How does a small helical protein grip a surface where exposed hydrocarbon lies right beside charged and amide groups? At this site on a Toprim domain-containing protein from Candidatus Woesearchaeota, valine, leucine and alanine side chains mingle with glutamate, aspartate and glutamine, and a binder has to accommodate both kinds. Every structure and binding outcome described here is a computational prediction, with no measurement behind it.

Target: MVAVEDKVFVEDALMRLRDSGMLVIVEGPKDEVALRALGIERVVHLRGNLVLFSEQVAAVADEVALLTDLDAEGKKLYGQLSQHLSRNGVRVDNKFRNVLFRHSTLRQIEGMVGYLGRNATD

Starting binder: MSEARKLRKARKIIRVARRIAEVQGGRERETLLELAEEVERAIREGEDLDAVFTEVIKILFPLLFEPDQ

Predicted structure:
Amino acid sequence: MVAVEDKVFVEDALMRLRDSGMLVIVEGPKDEVALRALGIERVVHLRGNLVLFSEQVAAVADEVALLTDLDAEGKKLYGQLSQHLSRNGVRVDNKFRNVLFRHSTLRQIEGMVGYLGRNATD
Amino acid sequence: MSEARKLRKARKIIRVARRIAEVQGGRERETLLELAEEVERAIREGEDLDAVFTEVIKILFPLLFEPDQ
Repeated sequence: MVAVEDKVFVEDALMRLRDSGMLVIVEGPKDEVALRALGIERVVHLRGNLVLFSEQVAAVADEVALLTDLDAEGKKLYGQLSQHLSRNGVRVDNKFRNVLFRHSTLRQIEGMVGYLGRNATD
Repeated sequence: MSEARKLRKARKIIRVARRIAEVQGGRERETLLELAEEVERAIREGEDLDAVFTEVIKILFPLLFEPDQ
């Protein structure tokens, strides 16, 4: 179970990400729905092959937050996509991702609304 | 951003728009090709590329990432 203080760190980092206006990249459409429900306005999910997708992102953004799932497969995808984005001149911001690793047990990004809602309601 | 970096970004936008147009049809293809031509013209005519990026990104982003419904 996650301590109350950990959820506060996550909520603070989410607020900072939301306020930055940074484009956020997630793995799938359910992840995108989850982040939009949390107020992230500029979010897209991965589509097509990584090379083409990374080129498309580079055409519209100089900096992104990359939020693949936090399990082993998501970490591998993060590395691959980060490399392609960097080759295209896109800076990958990892501040929120690092907070999730340090202060949460969240493994699937699509579960973030439920994770945070236990403290935000009531 | 330096003028050299702006030119590299402009050429990347052109390349991306044309590459995506190759697999698109109809209005999306036409819009992408028109965007590429607009950016090429802006380079040739020495237009302010920051303003061009802002305008082009507003058009390009939904074409790349939002579903065609």

This 69-residue minibinder meets the target with its first and third helices. Replacements are always in the binder. Each mutant is made from, and compared with, the best design so far, called the template.

Lys9→Arg + Phe65→Leu + Pro67→Ala makes the modelled interaction much weaker, with no reliable placement of the binder. In the template, Phe65 lies against target Val44, Phe53, Gln56 and Val57, and its backbone hydrogen-bonds to target Arg47. Leucine may be too small to fill that space. Arginine keeps the charge that pairs Lys9 with target Asp62, and Pro67 has no lasting contact to lose.

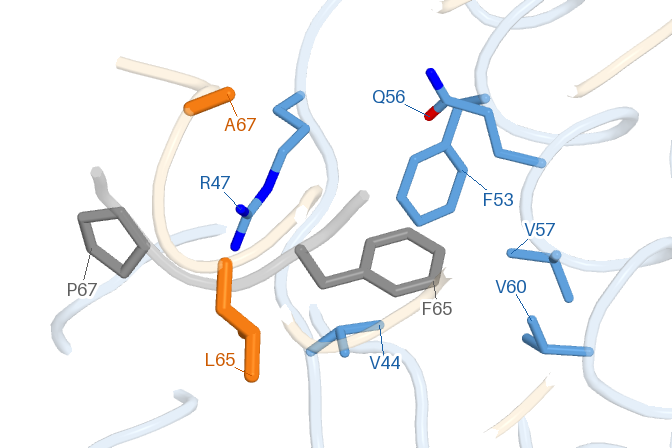
Phe65→Leu + Pro67→Ala overlaid on the template pose near target Val44, Arg47 and Phe53, with old side chains gray, new ones orange and target residues blue. Throughout, dashed lines are the polar contacts of just the one model drawn; a bond that most other predictions lack is treated as absent in the text.

With Met1→Arg + Ile13→Trp + Phe61→Val, the modelled interaction is about the same. Val61 keeps target Val60 but cannot reach Leu23 and Val44 as the ring does. Trp13 still touches target Ala59 and adds a hydrogen bond to its backbone, while binder Lys12 and Val16 lose some contacts. Gains and losses may cancel, and the template stays.

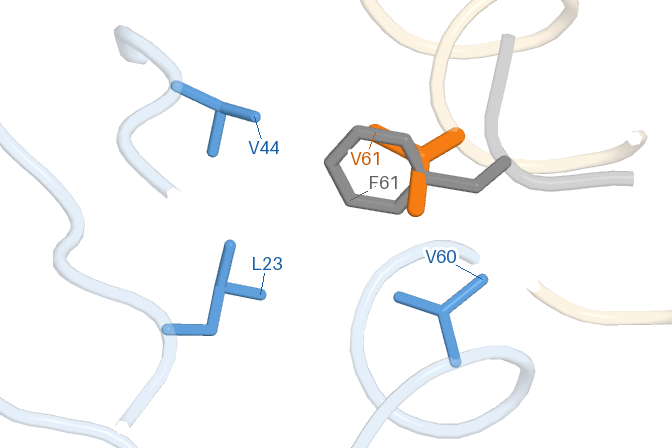
Phe61→Val beside target Leu23, Val44 and Val60.

Val16→Gln + Leu64→Gln weakens the modelled interaction and leaves the binder's position uncertain. Both original side chains rest against target Gln56, and Val16 also meets target Glu55 and Ala59. Two polar amides may cover this stretch of helix less well, though their separate effects are unknown.

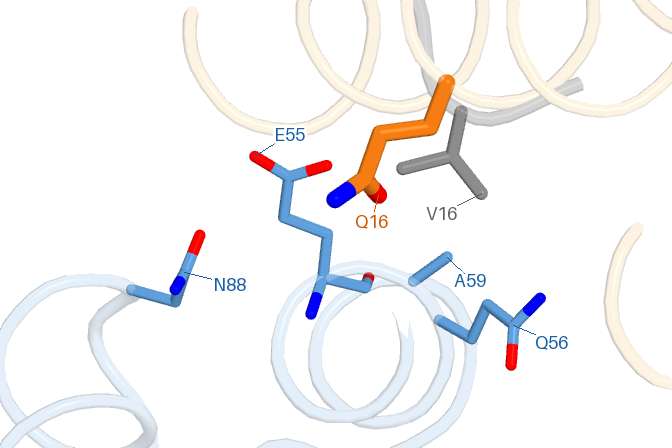
Val16→Gln overlaid on the template pose near target Glu55, Gln56 and Ala59.

The modelled interaction becomes far weaker with Lys12→Glu + Phe61→Gln + Phe65→Arg. No dependable complex emerges. Both rings that cover target Val44 give way to polar groups, which would be costly to bury. Lys12, which touches target Ala58 and hydrogen-bonds to the backbone of target Asn88, also has its charge reversed.

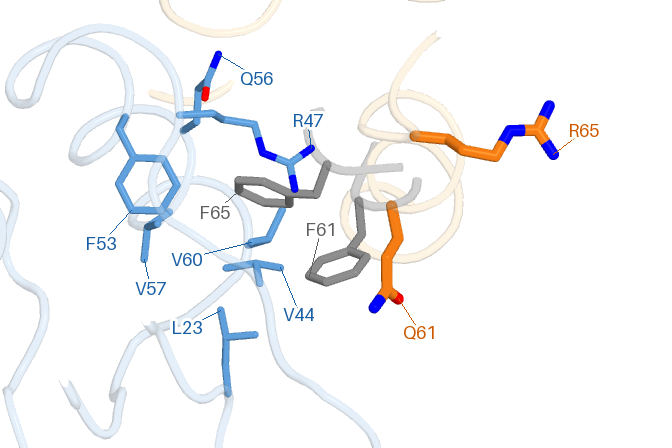
Phe65→Arg + Phe61→Gln overlaid on the template pose near target Val44, Phe53 and Val60.

Leu60→Met + Phe65→Ile also weakens the modelled interaction sharply, and the binder finds no settled position. Binder Leu60 normally touches target Val60. Since both replacements remain nonpolar, shape is the likelier problem: branched isoleucine cannot reproduce the broad, flat face of Phe65.

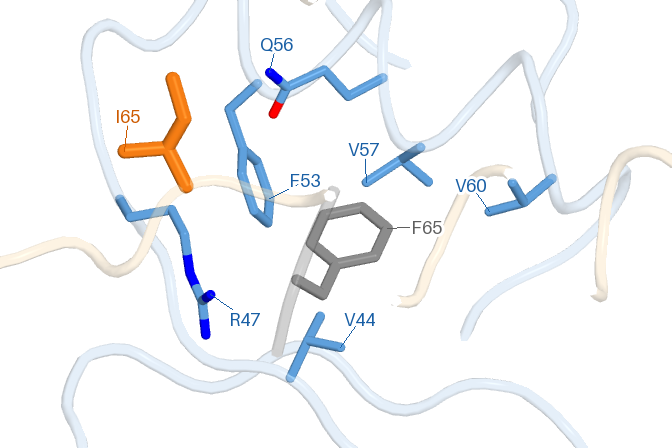
Phe65→Ile overlaid on the template pose near target Val44, Phe53 and Val57.

Ile20→Phe + Ile57→Thr + Phe61→Tyr strengthens the modelled interaction, and this mutant becomes the template. Tyr61 keeps the ring's contacts with target Leu23, Val44 and Val60, and Thr57 still meets target Val60. Phe20 only grazes target Gln56, whereas isoleucine lies against both Leu52 and Gln56. Binder Lys12 shifts its hydrogen bond from the backbone of target Asn88 to the side chain. These contacts offer no clear reason for the gain.

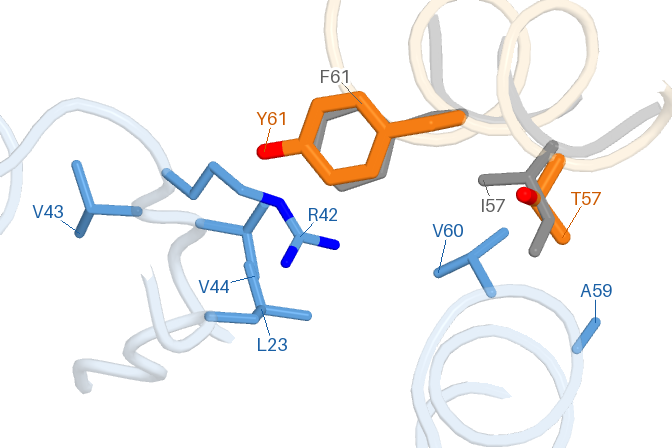
Phe61→Tyr + Ile57→Thr beside target Leu23, Val44 and Val60.

Met1→His + Phe65→Glu + Pro67→Glu gives a much weaker modelled interaction, without a trustworthy binding geometry. Met1 and Pro67 only brush target Asp62 and Arg47, respectively. The probable cost is at position 65, where a carboxylate would have to shed water to sit among nonpolar side chains.

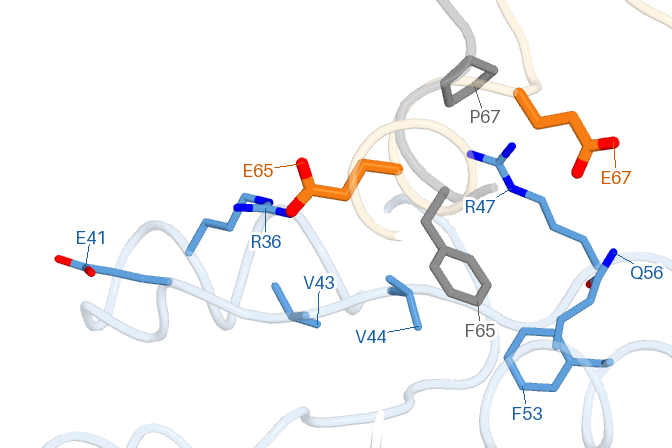
Phe65→Glu + Pro67→Glu near target Val44, Arg47 and Phe53.

After Lys12→Val + Val16→Trp, the modelled interaction is far weaker and the docking is unresolved. Valine cannot make the hydrogen bond from Lys12 to target Asn88. Val16 already sits close to target Glu55, Gln56 and Ala59, so a bulky indole may push the helices apart.

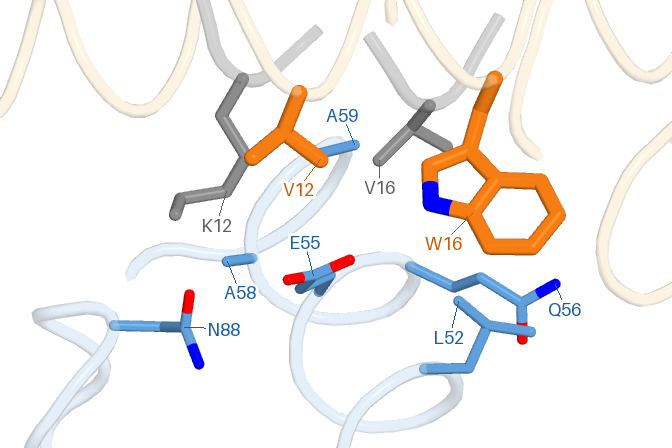
Val16→Trp + Lys12→Val near target Glu55, Gln56, Ala59 and Asn88.

Leu64→Pro + Phe65→Leu greatly weakens the modelled interaction, leaving no credible arrangement of the two chains. Proline removes the leucine that meets target Gln56 and, lacking a backbone NH, may distort the end of the third helix. The neighbouring ring is lost at the same time.

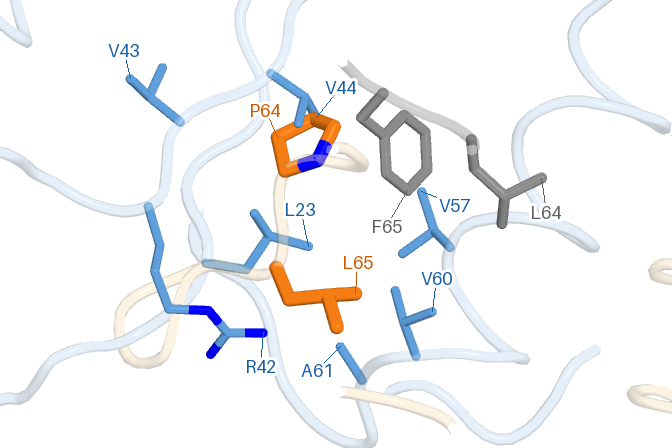
Phe65→Leu + Leu64→Pro overlaid on the template pose near target Val44, Val57 and Val60.

For Ile13→Lys + Phe65→Tyr, the modelled interaction is again much weaker, and the binder's placement is doubtful. Lysine brings a charge to where Ile13 touches target Ala59. Tyrosine preserves the ring, but its hydroxyl may lack room or a partner near target Val44 and Val57. Either replacement could be responsible.

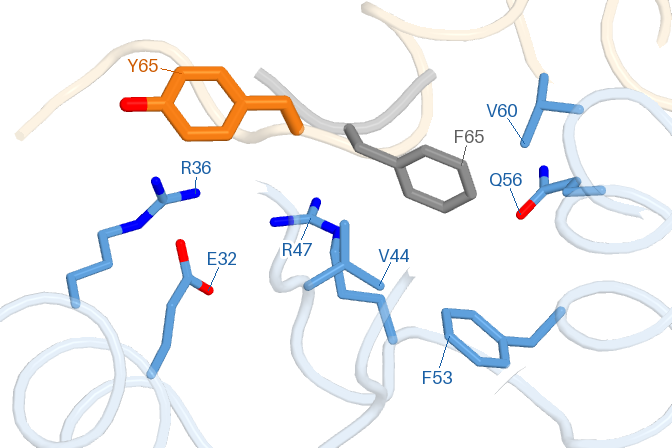
Phe65→Tyr near target Val44, Arg47 and Phe53.

Lys9→Val + Ile13→Val + Phe65→Ile leaves the modelled interaction far weaker, with no well-defined complex. The mutant gives up the salt bridge to target Asp62, shortens the side chain facing target Ala59 and removes the ring beside target Phe53. Both contacting helices thus stand to lose their hold.

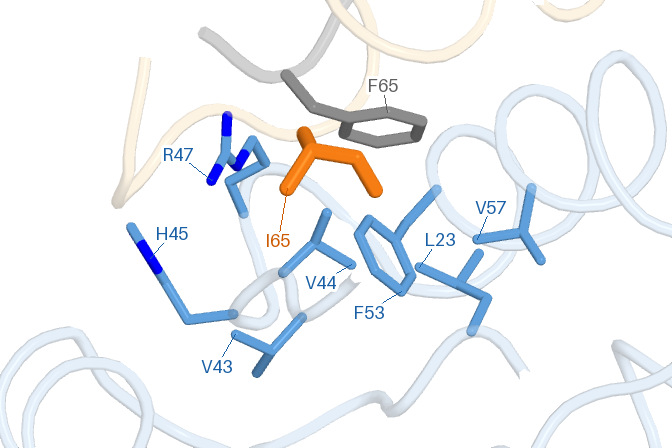
Phe65→Ile overlaid on the template pose near target Val44, Phe53 and Val57.

A large weakening of the modelled interaction follows Val16→Ala + Asp50→Ser + Tyr61→Phe. Phe61 reaches the same target residues as tyrosine, and position 50 stays out of the interface. Ala16, however, loses target Gln56 and only skims Glu55 and Ala59, while binder Lys12 leaves target Ala58. Too little bulk at position 16 is a plausible cause, although the lost hydroxyl may also matter.

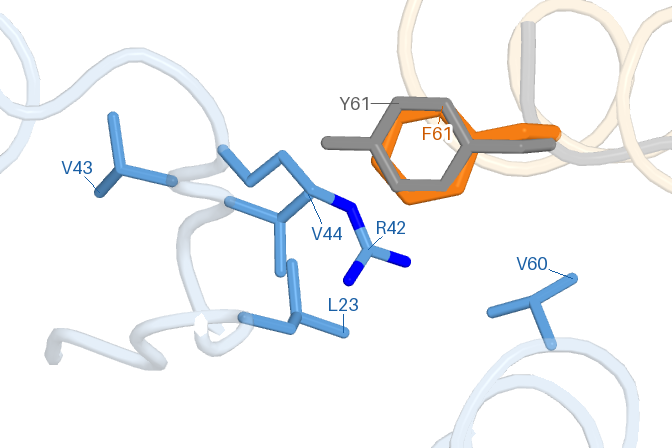
Tyr61→Phe beside target Leu23, Val44 and Val60.

Lys9→His + Arg19→Ile + Leu64→Glu makes the modelled interaction far weaker, and no convincing pose remains. Lys9 and Arg19 form salt bridges with target Asp62 and Glu55, respectively, and neither isoleucine nor a mostly neutral histidine is a good substitute. Glu64 adds negative charge to a binder facing an already acidic surface.

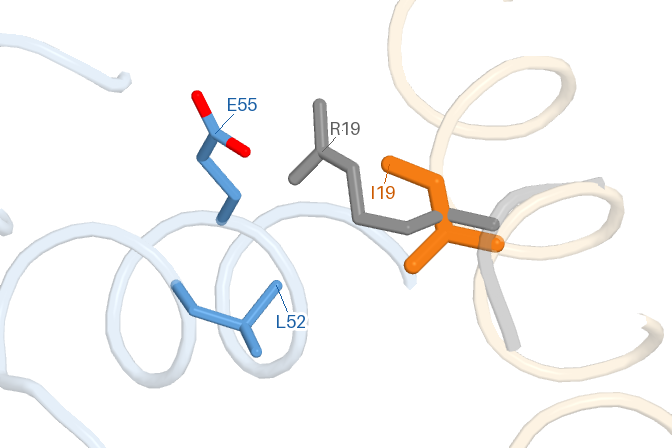
Arg19→Ile overlaid on the template pose near target Leu52 and Glu55.

Lys12→Asn + Arg15→Lys + Val16→Gln leaves the modelled interaction essentially unchanged, so the template stays. Asn12 gives up target Ala58 and Asn88 for a hydrogen bond to the backbone of target Glu55, and Lys15 forms a salt bridge with that glutamate. Gln16 keeps valine's contacts and hydrogen-bonds to it too. Glutamine is therefore tolerated here in this combination, which hints that Leu64→Gln contributed to the earlier loss.

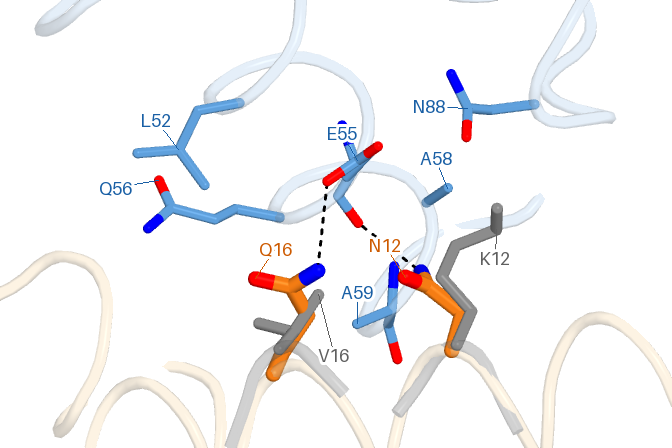
Val16→Gln + Lys12→Asn beside target Glu55, Ala58 and Asn88.

Arg15→Ala + Glu66→Arg makes little difference to the modelled interaction and is not kept. Alanine loses a glancing contact with target Glu55. Arg66 hydrogen-bonds to target Arg47 through its own backbone, which needs no particular side chain. Both positions appear peripheral in this template.

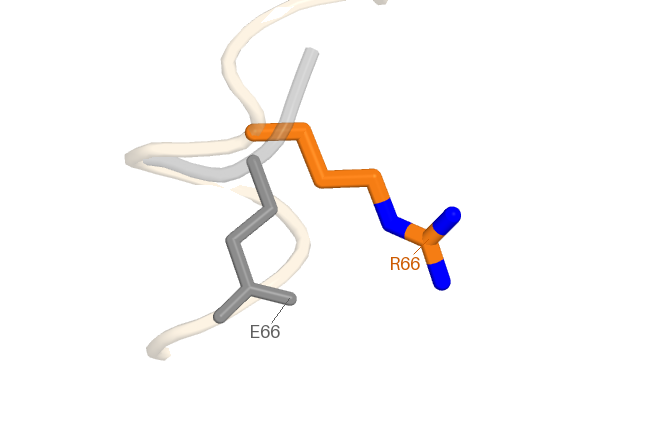
Glu66→Arg, with no target residue close enough to be drawn.

With Ile13→Met + Tyr61→Val + Phe65→Gln, the modelled interaction weakens greatly and the binder has no consistent footing. Methionine keeps a nonpolar group facing target Ala59, but both rings over target Val44 are gone. Val61 is tolerated in an earlier mutant that retains Phe65, so suspicion falls mainly on Gln65.

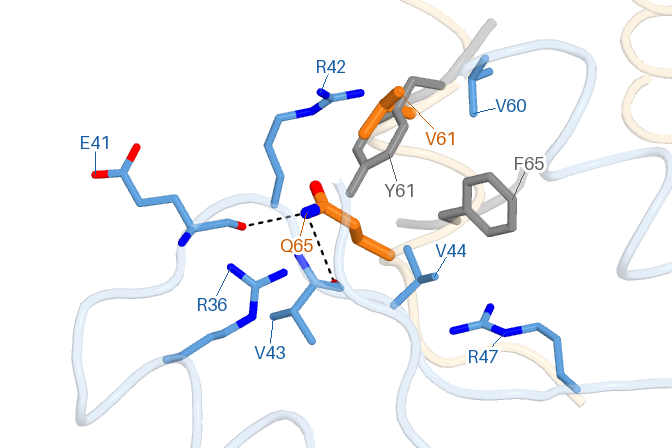
Phe65→Gln + Tyr61→Val near target Val44, Arg47 and Val60.

Leu60→Tyr + Tyr61→His + Glu66→Ala produces a much weaker modelled interaction, with no reliable pose even though Phe65 remains. Binder Leu60 and Tyr61 both cover target Val60. A larger ring at 60 may crowd it, and a more polar one at 61 may suit target Leu23 and Val44 poorly. Glu66 has only a faint contact with target Arg47 to lose.

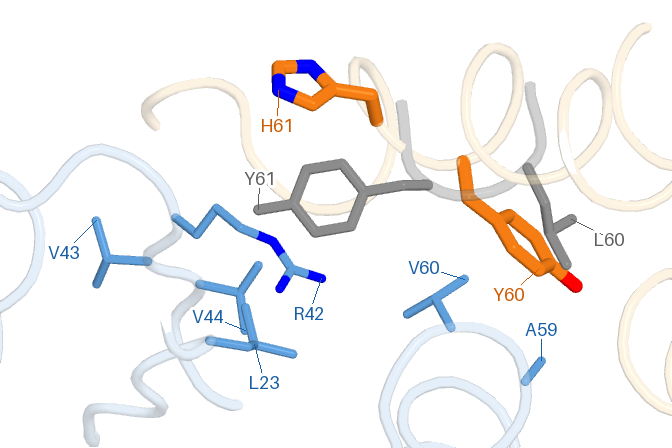
Tyr61→His + Leu60→Tyr near target Leu23, Val44 and Val60.

The modelled interaction gets stronger with Lys9→Arg + Phe53→Ile, which becomes the template. Arg9 keeps the salt bridge to target Asp62, lies against target Ala59 and Val60, and hydrogen-bonds to the backbone of target Ala58, Ala59 and Val60. Its guanidinium group suits the exposed carbonyls at the end of a helix. Binder position 53 makes no lasting contact in either form, so arginine is the likelier contributor, and probably not the cause of the first mutant's loss.

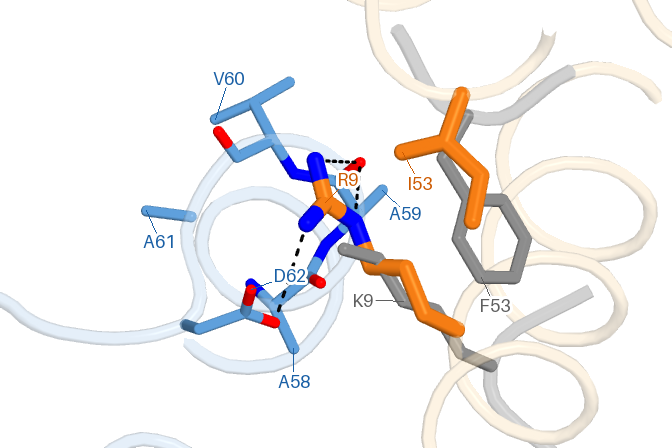
Lys9→Arg + Phe53→Ile, with target Ala58, Ala59, Val60 and Asp62.

Lys12→Ile + Gly25→Arg + Asp68→Asn makes the modelled interaction much stronger, and all three are kept. Ile12 trades the hydrogen bond to target Asn88 for close contact with it, while still covering target Ala58 and Ala59, whose methyl groups suit a nonpolar neighbour. Binder Arg15 gains a salt bridge to target Glu55, Arg19 settles against target Leu52, and Met1 against target Asp62. Arg25 and Asn68 make no lasting contact but raise the binder's net charge, so the gain cannot be assigned to Ile12 alone.

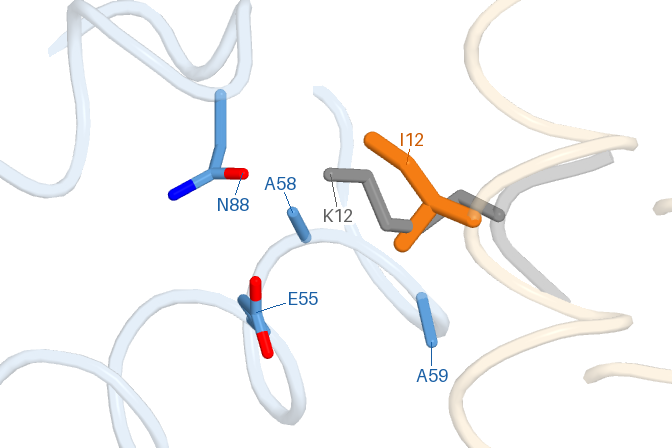
Lys12→Ile beside target Glu55, Ala58, Ala59 and Asn88.

This mutant is the best design overall, with a confidently predicted interface and a modelled interaction far stronger than that of the starting binder.

Final binder: MSEARKLRRARIIIRVARRFAEVQRGRERETLLELAEEVERAIREGEDLDAVITEVTKILYPLLFEPNQ

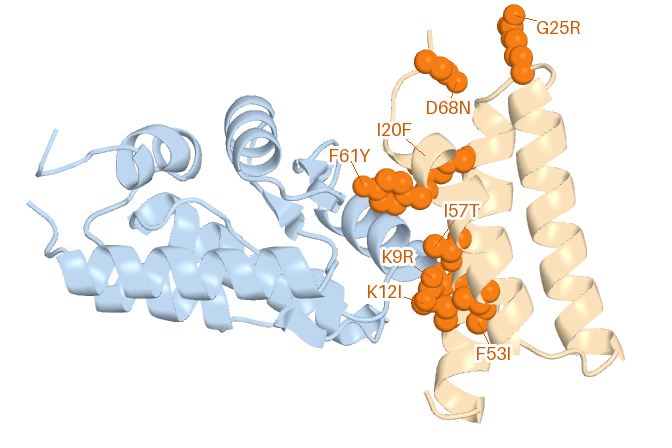
The final complex, with the target pale blue, the binder pale orange and side chains that differ from the start as orange spheres.

The predictions favor a nonpolar third helix over target Leu23, Val44, Phe53, Val57 and Val60. Binder Phe65 is its centrepiece: every mutant that replaces it is predicted to bind far more weakly, although none changes it alone. Tyr61 and leucines at 60 and 64 complete that face. On the first helix, the predictions favor Arg9 for target Asp62 and the nearby backbone, isoleucines at 12 and 13 over the target's alanines, a medium-sized residue such as valine at 16, and arginines at 15 and 19 for target Glu55. They argue against replacing Phe65, putting charge or proline into the nonpolar face, making position 16 very small or very large, and removing the positive charges at 9 and 19.